# Side-chain replacements in a minibinder against a DUF503 protein

The surface covered by the binder is a largely hydrophobic face of β-sheet, bordered by loops and by a helix that presents a lysine. It belongs to a DUF503 domain-containing protein from a Poribacteria bacterium. The binder has 69 residues and lays three helices across this face.

Target sequence: MGPLPTVAYFHKGCGCESHPQLTDTFMHIGVCKIRLRIPESHSLKAKRRVVKSLIARLKNRFNIAIAEVEALEAHQFAILAAVSVSNDAVHLNKIISHLITFVETNVEAELVDYETEFFF

Starting binder sequence: QRIRNRRPATPEERRRLVRGRLAGLAQKLPNEEKVRIIAALVDFRQRSKDPADRAFAEEVIFEIAGLLQ

Backbone model:
């Protein structure tokens, strides 16, 4: 709810938008909050199995830190937070974009919404 | 979707924003993920030639390490 960082960007939906021109090697971070629905889940155990599996696959494909951070007791919803650090803004944008695409194609969990912040 | 217009930021201000956001997020993550962030910061430090960037990375590493439970 506070004011947005000067260089922060937020994206909704699918899309690799134009990248800002950053040529320095400053510490850049990308943060993504991902809201999921697991319609076939009928218990907390079932939800956690789906989420754990997705997180494991994401961490195997992308150099990110990611975990469920909200709605931990919900049977059919999960909120994940992911972060990536890089000195390459273009690379960082690619990681976050590919992460979202991977989540969108997941069969067991439906992507409801996501928010992306970049600090360049 | 929200896109903020650029506001000039000093290197110090940019570092403060990055550190605050990263530490705030790390606090919500389990230790395994804090360790993954630390590993990424170590890699960033190794790639950085600017002494100020290297010192900053070290500061953030120590801050996140202090959050381990």
């Amino acid at each position: 709810m506070g004011p947005l960082p000067t260089v922060a960007y937020f994206h909704k939906g699918c899309g690799c938008e134009s990248h800002p021109q950053l040529t320095d090697t400053f510490m850049h971070i990308g943060v993504c909050k991902i809201r999921l629905r697991i319609p076939e889940s009928h218990s907390l155990k079932a939800k956690r199995r789906v989420v754990k599996s997705l997180i494991a696959r994401l961490k195997n494909r992308f150099n990110i830190a990611i975990a469920e951070v909200e709605a931990l007791e919900a049977h059919q919803f999960a909120i994940l937070a992911a972060v990536s650090v890089s000195n390459d803004a273009v690379h960082l944008n690619k990681i976050i974009s590919h992460l979202i695409t991977f989540v969108e194609t997941n069969v067991e969990a439906e992507l409801v919404d996501y928010e992306t912040e970049f600090f360049f | 979707q929200r896109i903020r217009n650029r506001r000039p930021a000093t290197p110090e201000e940019r570092r403060r924003l990055v550190r605050g956001r990263l530490a705030g997020l790390a606090q919500k993550l389990p230790n395994e993920e804090k360790v993954r962030i630390i590993a990424a910061l170590v890699d960033f430090r190794q790639r950085s030639k600017d002494p100020a960037d290297r010192a900053f990375a070290e500061e953030v590493i120590f801050e996140i390490a202090g959050l381990l439970q």

All structures here are computer models, and all effects on binding are predictions drawn from them rather than measurements. Each design makes one or more replacements in the working design, the best binder so far, and is compared with it. Replacements are always in the binder, and target residues are identified as such.

## Design 1: p.Asp53Glu

The replacement p.Asp53Glu, in the third helix, is computed to be favorable. Asp53 only grazes target Thr25 and Phe26, whereas Glu53 rests against Phe26 and hydrogen bonds to the backbone of target Met27. Binder Arg14 also gains a bond to that backbone, although Val18 loses contact with Met27. The extra methylene probably brings the carboxylate within reach of the target loop. Glu53 enters the working design.

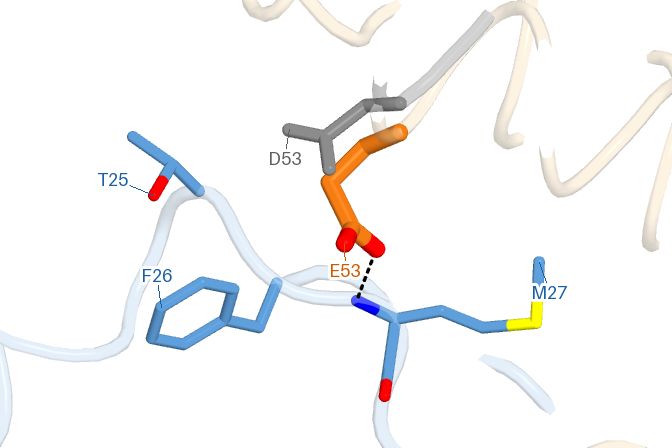
The p.Asp53Glu site beside target Thr25, Phe26 and Met27, with the old side chain in gray, the new one in orange and target residues in blue. Here and below, any dashes link polar atoms that lie close in one sampled model; the discussion ignores those that don't recur across predictions.

## Design 2: p.Leu25Met, p.Arg36Trp and p.Glu53Ile

Together, p.Leu25Met, p.Arg36Trp and p.Glu53Ile are computed to be strongly unfavorable. In the first helix, Met25 keeps the leucine's contacts and adds target Ala81. In the second, Trp36 gives up the arginine's contact with target Lys59 and its bond to the Ile64 backbone, lying instead against target Pro5 and residues 63 to 65. Ile53 cannot make the glutamate's hydrogen bond.

The binder shifts, and its Glu32 loses a salt bridge to target Lys59. Lost polar anchors may explain the result, but no single replacement can be blamed, and none is kept.

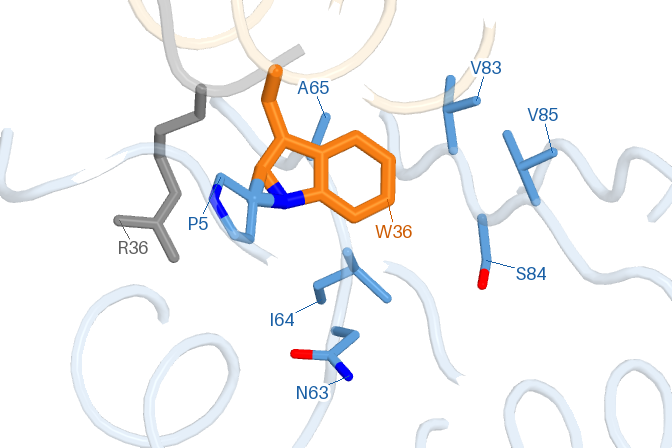
The p.Arg36Trp site with target Pro5, Asn63, Ile64 and Ala65.

## Design 3: p.Arg6Tyr

Near the N-terminus, p.Arg6Tyr is computed to be favorable. Arg6 has no consistent partner on the target. Tyr6 lies against target Glu117 and Phe119 and hydrogen bonds to Glu117, while its backbone pairs with those of target Phe118 and Phe120.

Binder Gln1 and Arg2 also engage the same target strand at Asp113 and Tyr114, although Leu25 loses target Val31. The ring seems to help seat the N-terminus as an added strand along the edge of the sheet. Tyr6 is carried forward.

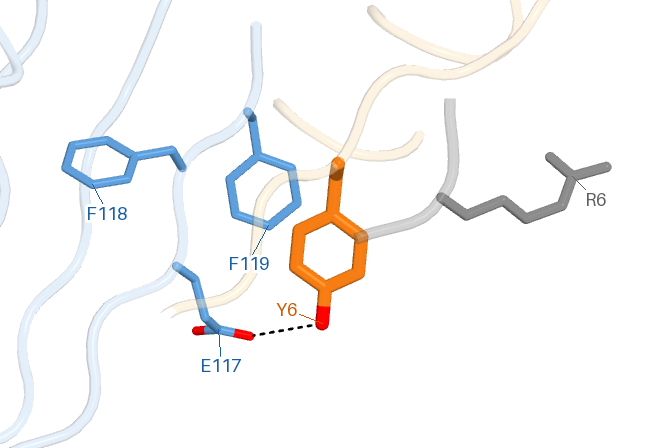
The p.Arg6Tyr site near target Glu117, Phe118 and Phe119, with the old binder laid onto the new pose.

## Design 4: p.Tyr6Phe, p.Glu33Leu and p.Arg36Lys

The combination of p.Tyr6Phe, p.Glu33Leu and p.Arg36Lys is computed to be strongly unfavorable. The model cannot place this binder reliably, so its contacts are unknown. Chemically, Phe6 lacks the hydroxyl for bonding to target Glu117, Leu33 cannot form the salt bridge to target Lys59, and Lys36 lacks the guanidinium group of an arginine that bonds to the target Ile64 backbone. Their separate effects are unresolved, and the working design stands.

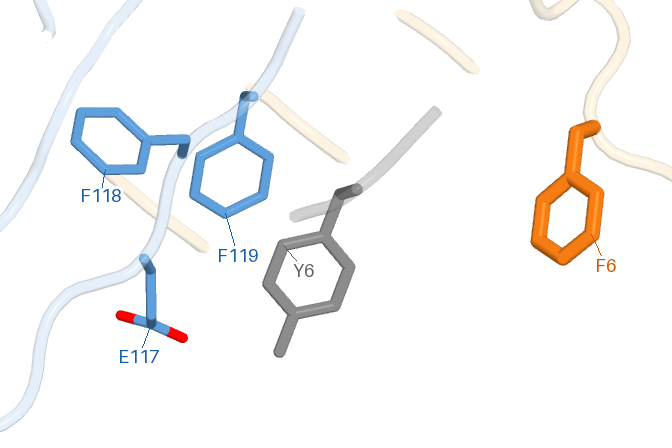
The p.Tyr6Phe site near target Glu117, Phe118 and Phe119, with the variant laid onto the earlier design's pose.

## Design 5: p.Tyr6Leu

Made alone, p.Tyr6Leu is computed to be unfavorable. Leu6 still touches target Phe119 and pairs with the Phe118 backbone, but loses the tyrosine's interactions with target Glu117 and Phe120. A branched aliphatic side chain probably covers this strand less well than a flat ring, so hydrophobicity alone appears insufficient. Tyr6 stays.

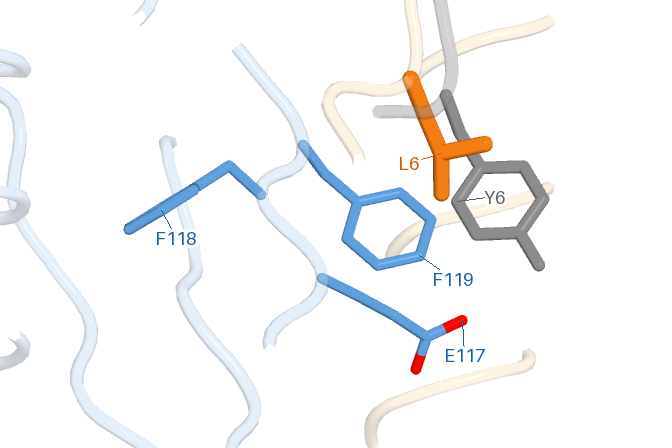
The p.Tyr6Leu site against target Glu117, Phe118 and Phe119.

## Design 6: p.Leu22Thr

In the first helix, p.Leu22Thr is computed to be strongly unfavorable. Leu22 sits against target Ile29, which the shorter threonine hardly reaches. Binder Arg21 also loses Ile29, and Arg14 loses its packing with target Phe26 and Phe120. A small, polar, β-branched residue suits neither a helix nor a hydrophobic patch, and it may loosen the fit of the whole helix. Leu22 is retained.

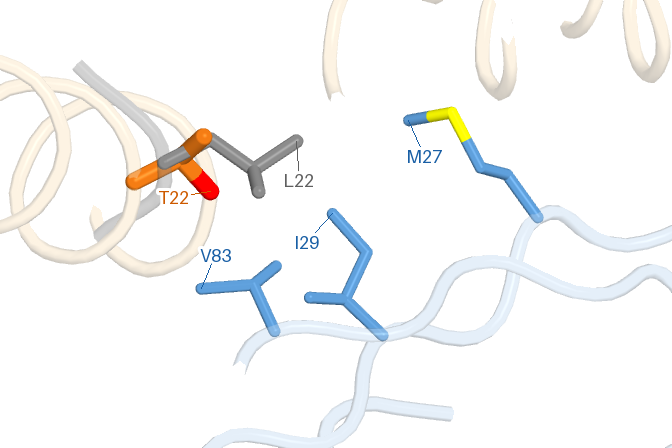
The p.Leu22Thr site with target Met27, Ile29 and Val83.

## Design 7: p.Tyr6Arg, p.Leu22Gln and p.Glu33Ala

Introducing p.Tyr6Arg, p.Leu22Gln and p.Glu33Ala at once is computed to be strongly unfavorable. The binder adopts a different pose, in which Arg6 and Gln22 have no lasting target contacts and Ala33 touches target Val69 instead of bridging to Lys59. The strand pairing at position 6, the hydrophobic contact at 22 and the salt bridge at 33 vanish together, probably leaving too little to hold the original orientation. All three replacements are discarded.

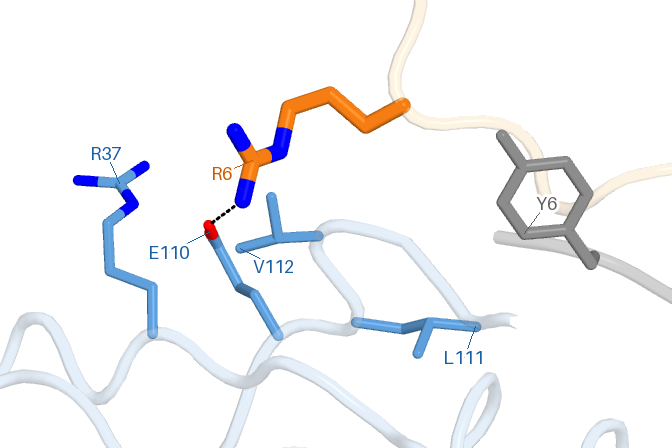
The p.Tyr6Arg site with target Arg37, Glu110, Leu111 and Val112, with the old binder laid onto the new pose.

## Design 8: p.Gln1Met

At the first residue, p.Gln1Met is computed to be neutral. Like glutamine, methionine lies against target Tyr114 and bonds through its backbone to target Asp113. Neither interaction needs the side-chain amide, which may explain the tolerance. The working design keeps Gln1.

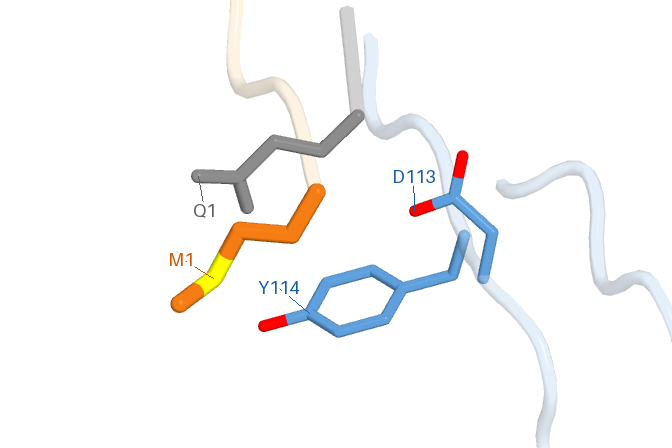
The p.Gln1Met site beside target Asp113 and Tyr114.

## Design 9: p.Arg2Glu

The charge reversal p.Arg2Glu is computed to be neither favorable nor unfavorable. Both residues pair with the backbone of target Tyr114 and Thr116. Glu2 brings a negative charge near target Glu115 without evident cost, suggesting that the main chain does the work at this strand position. Arg2 remains.

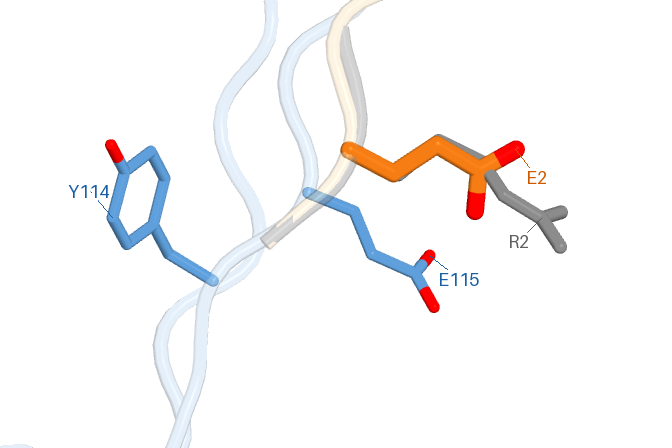
The p.Arg2Glu site beside target Tyr114 and Glu115.

## Design 10: p.Val18Ile, p.Lys28Leu and p.Leu29Phe

As a set, p.Val18Ile, p.Lys28Leu and p.Leu29Phe are computed to be favorable. In the first helix, Ile18 keeps the valine's contacts with target Ile29 and Phe119 and adds Met27. At the end of that helix, Leu28 settles against target Val69, which the lysine only brushes. In the following loop, Phe29 spreads over target Ala65, Ala67, Val69 and Ala81, where the leucine makes only marginal contact.

Binder Pro30 and Glu33 lose their contacts with target Ala67 and Ala65, respectively. Small target side chains leave room here, and the larger nonpolar surface plausibly fills it better. The credit cannot be divided, and all three replacements join the working design.

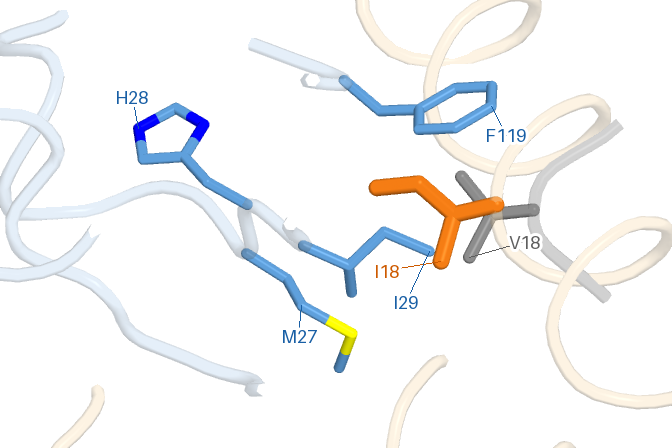
The p.Val18Ile site with target Met27, His28, Ile29 and Phe119.

## Design 11: p.Asn5Val

The effect of p.Asn5Val is computed to be negligible. Asn5, in the binder's strand, touches target Phe120, and Val5 touches Phe118 as well. Binder Arg2 gains a salt bridge to target Glu115. Valine generally suits β-strands, but these added contacts bring no predicted benefit, and Asn5 is kept.

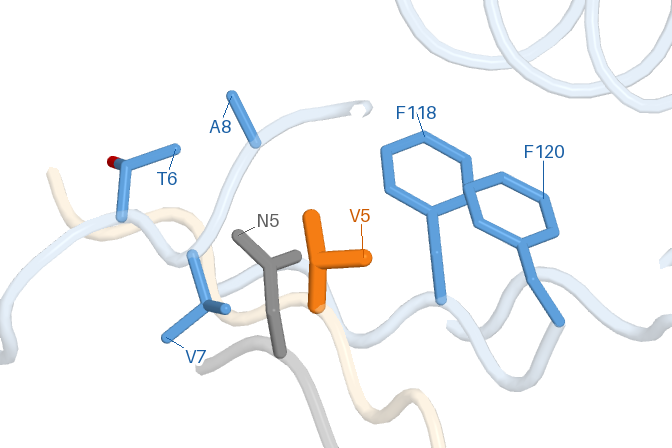
The p.Asn5Val site with target Phe118 and Phe120.

## Design 12: p.Asp50Asn

In the loop before the third helix, p.Asp50Asn is computed to be neutral. Either residue only skims target Thr25 and Phe26, so the charge probably matters little at this rim of the interface. The working design is unchanged.

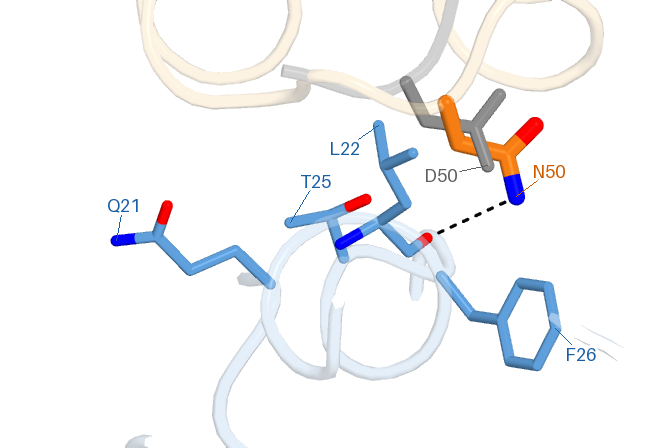
The p.Asp50Asn site near target Thr25 and Phe26.

## Design 13: p.Pro8Leu

Just beyond the binder's strand, p.Pro8Leu is computed to be unfavorable. Pro8 lightly touches target Phe120, and Leu8 finds no stable partner. Nearby Tyr6 loses its packing against target Glu117 and its backbone pairing with Phe120. Proline restricts the main chain and may hold the end of the strand in place, contributing more through shape than through contact. Pro8 stays.

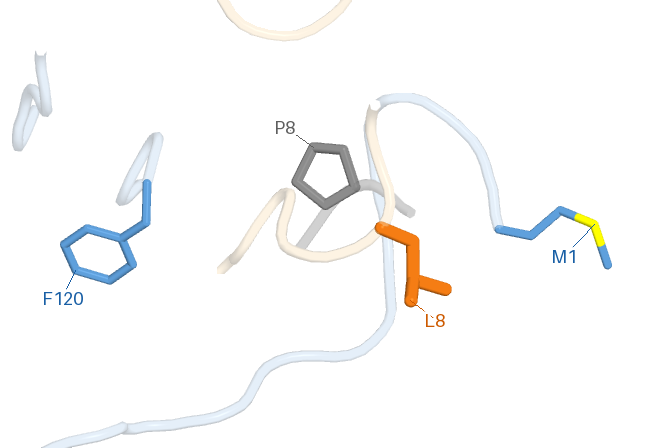
The p.Pro8Leu site with target Met1 and Phe120.

## Design 14: p.Arg14Tyr

The first-helix replacement p.Arg14Tyr is computed to be unfavorable. Arg14 lies against target Phe26 and Phe120 and bonds to the Met27 backbone. Tyr14 preserves these interactions, adds packing with target Met27 and Phe119, and hydrogen bonds to target His28 and the Phe119 backbone. Binder Arg7 loses target Phe120, but the contacts do not readily explain the decline. Arg14 is retained.

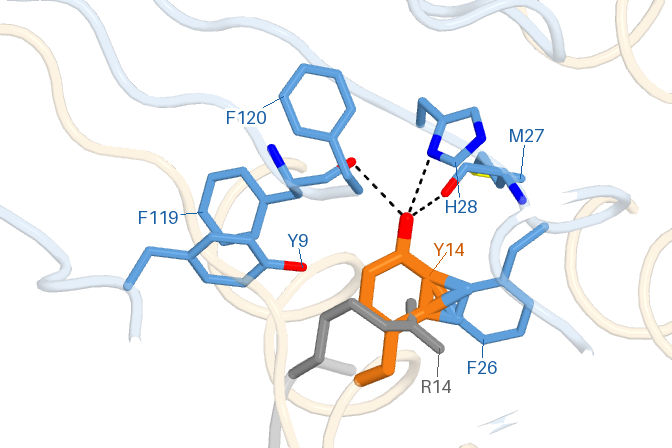
The p.Arg14Tyr site among target Phe26, Met27, His28, Phe119 and Phe120.

## Design 15: p.Ile3Val

Shortening a strand residue with p.Ile3Val is computed to make no appreciable difference. Both side chains are β-branched and both meet target Phe118, so the extra methyl group appears dispensable. Ile3 remains in the working design.

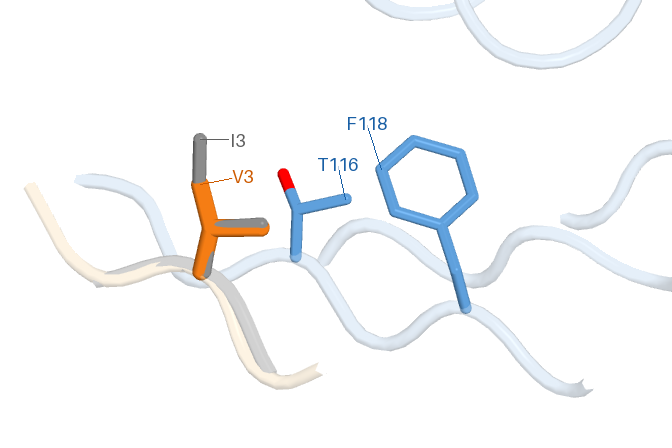
The p.Ile3Val site beside target Thr116 and Phe118.

## Design 16: p.Glu53Arg

Reversing the charge with p.Glu53Arg is computed to be unfavorable. Arg53 rests along target Thr25 and Phe26 but loses the hydrogen bond to the Met27 backbone. Aspartate and isoleucine also lack that bond, which suggests that the site favors a hydrogen-bond acceptor with sufficient reach. Glu53 is kept.

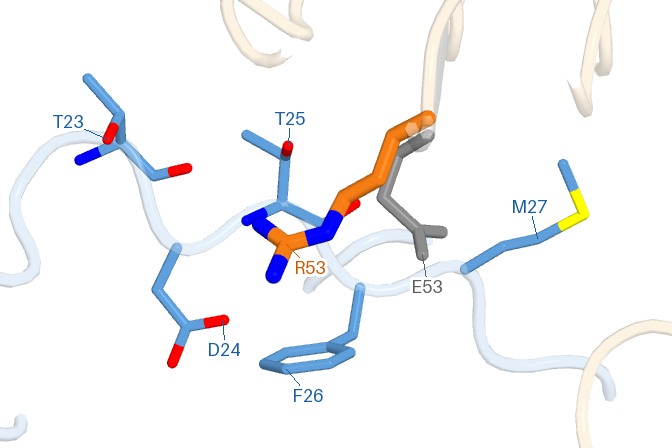
The p.Glu53Arg site along target Thr25, Phe26 and Met27.

## Design 17: p.Tyr6Phe

On its own, p.Tyr6Phe is computed to be neutral. Phe6 loses the hydrogen bond to target Glu117 but keeps the packing against Glu117 and Phe119 and the backbone pairing with target Phe118 and Phe120. Taken with the leucine and arginine results, this points to the ring rather than the hydroxyl as the useful feature. It also casts suspicion on the replacements at 33 and 36 in design 4, although the working design has changed since then. Tyr6 remains.

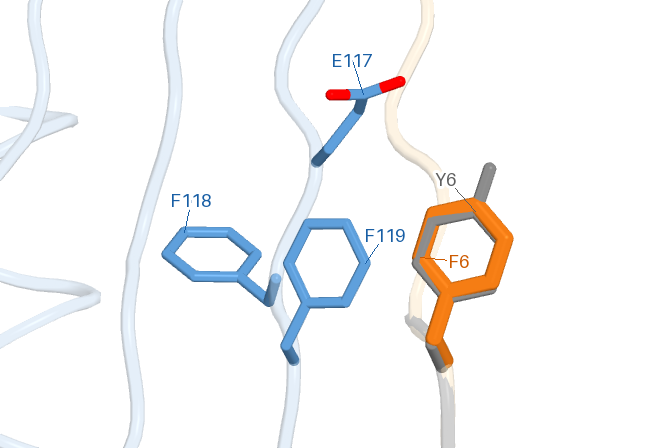
The p.Tyr6Phe site against target Glu117, Phe118 and Phe119.

## Design 18: p.Glu33Phe

In the second helix, p.Glu33Phe is computed to be unfavorable. Glu33 forms a salt bridge with target Lys59 and a hydrogen bond to the Ile66 backbone. Phe33 gives up both and lies on the sheet, touching target residues that include Ala67, Val69 and Ala81. Binder Phe29 already covers that patch, and Arg21, Leu25 and Leu28 each lose contact with the sheet. Crowding and the lost polar bonds probably outweigh the new packing, and Glu33 stays.

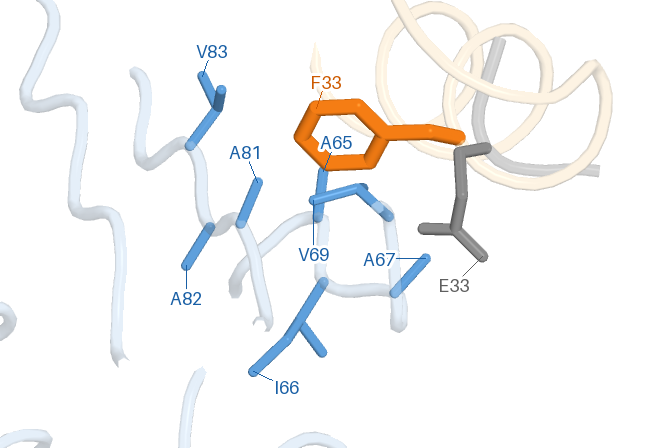
The p.Glu33Phe site with target Ala65, Ile66, Ala67, Val69 and Ala81, with the old binder laid onto the new pose.

## Design 19: p.Arg2Lys

The conservative p.Arg2Lys is computed to be neutral. Lys2 preserves the backbone pairing with target Tyr114 and Thr116, as glutamate does, again suggesting that the side chain matters little here. Arg2 is retained.

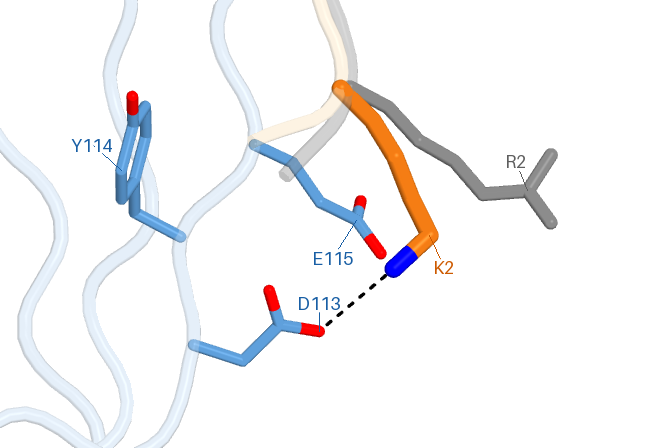
The p.Arg2Lys site near target Asp113, Tyr114 and Glu115.

## What the target wants from a binder

The best binder overall is design 10, which carries p.Arg6Tyr, p.Val18Ile, p.Lys28Leu, p.Leu29Phe and p.Asp53Glu. It is computed to be far more favorable than the starting binder, and its interface is modelled with confidence.

Final binder sequence: QRIRNYRPATPEERRRLIRGRLAGLAQLFPNEEKVRIIAALVDFRQRSKDPAERAFAEEVIFEIAGLLQ

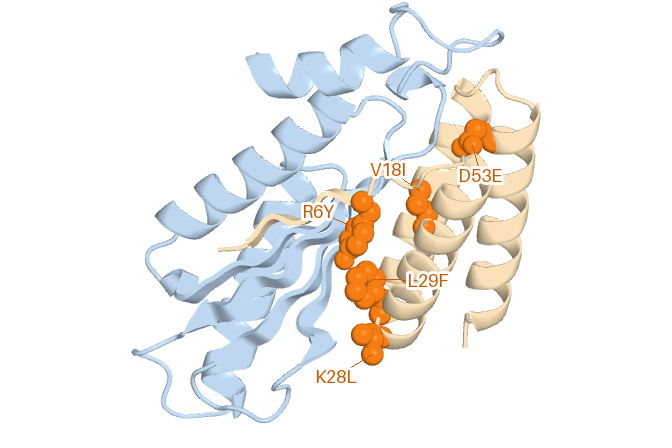
The whole final complex, with the target in pale blue, the binder in pale orange and the side chains that differ from the start as orange spheres.

The predictions favor a binder that extends the target's sheet by pairing with the strand from Asp113 to Phe120. This pairing is best served by an aromatic ring at binder position 6 and a proline at 8, while positions 1, 2, 3 and 5 tolerate the replacements tried.

On the face of the sheet, the predictions favor nonpolar side chains large enough to reach the surface. Binder Leu22 meets target Ile29, and Ile18, Leu28 and Phe29, favored as a group, extend the coverage from target Met27 to the alanine-rich patch around Val69.

At the borders, the models prefer polar anchors: binder Glu53 and Arg14 at the backbone of target Met27, and binder Glu33 at target Lys59 and the Ile66 backbone. Arg36 may also help, but it is never changed alone.

The changes to avoid, on these predictions, are a small polar residue at 22, leucine or arginine at 6, loss of the proline at 8, and the exchange of a polar anchor for a bulkier side chain, even one that touches more of the target.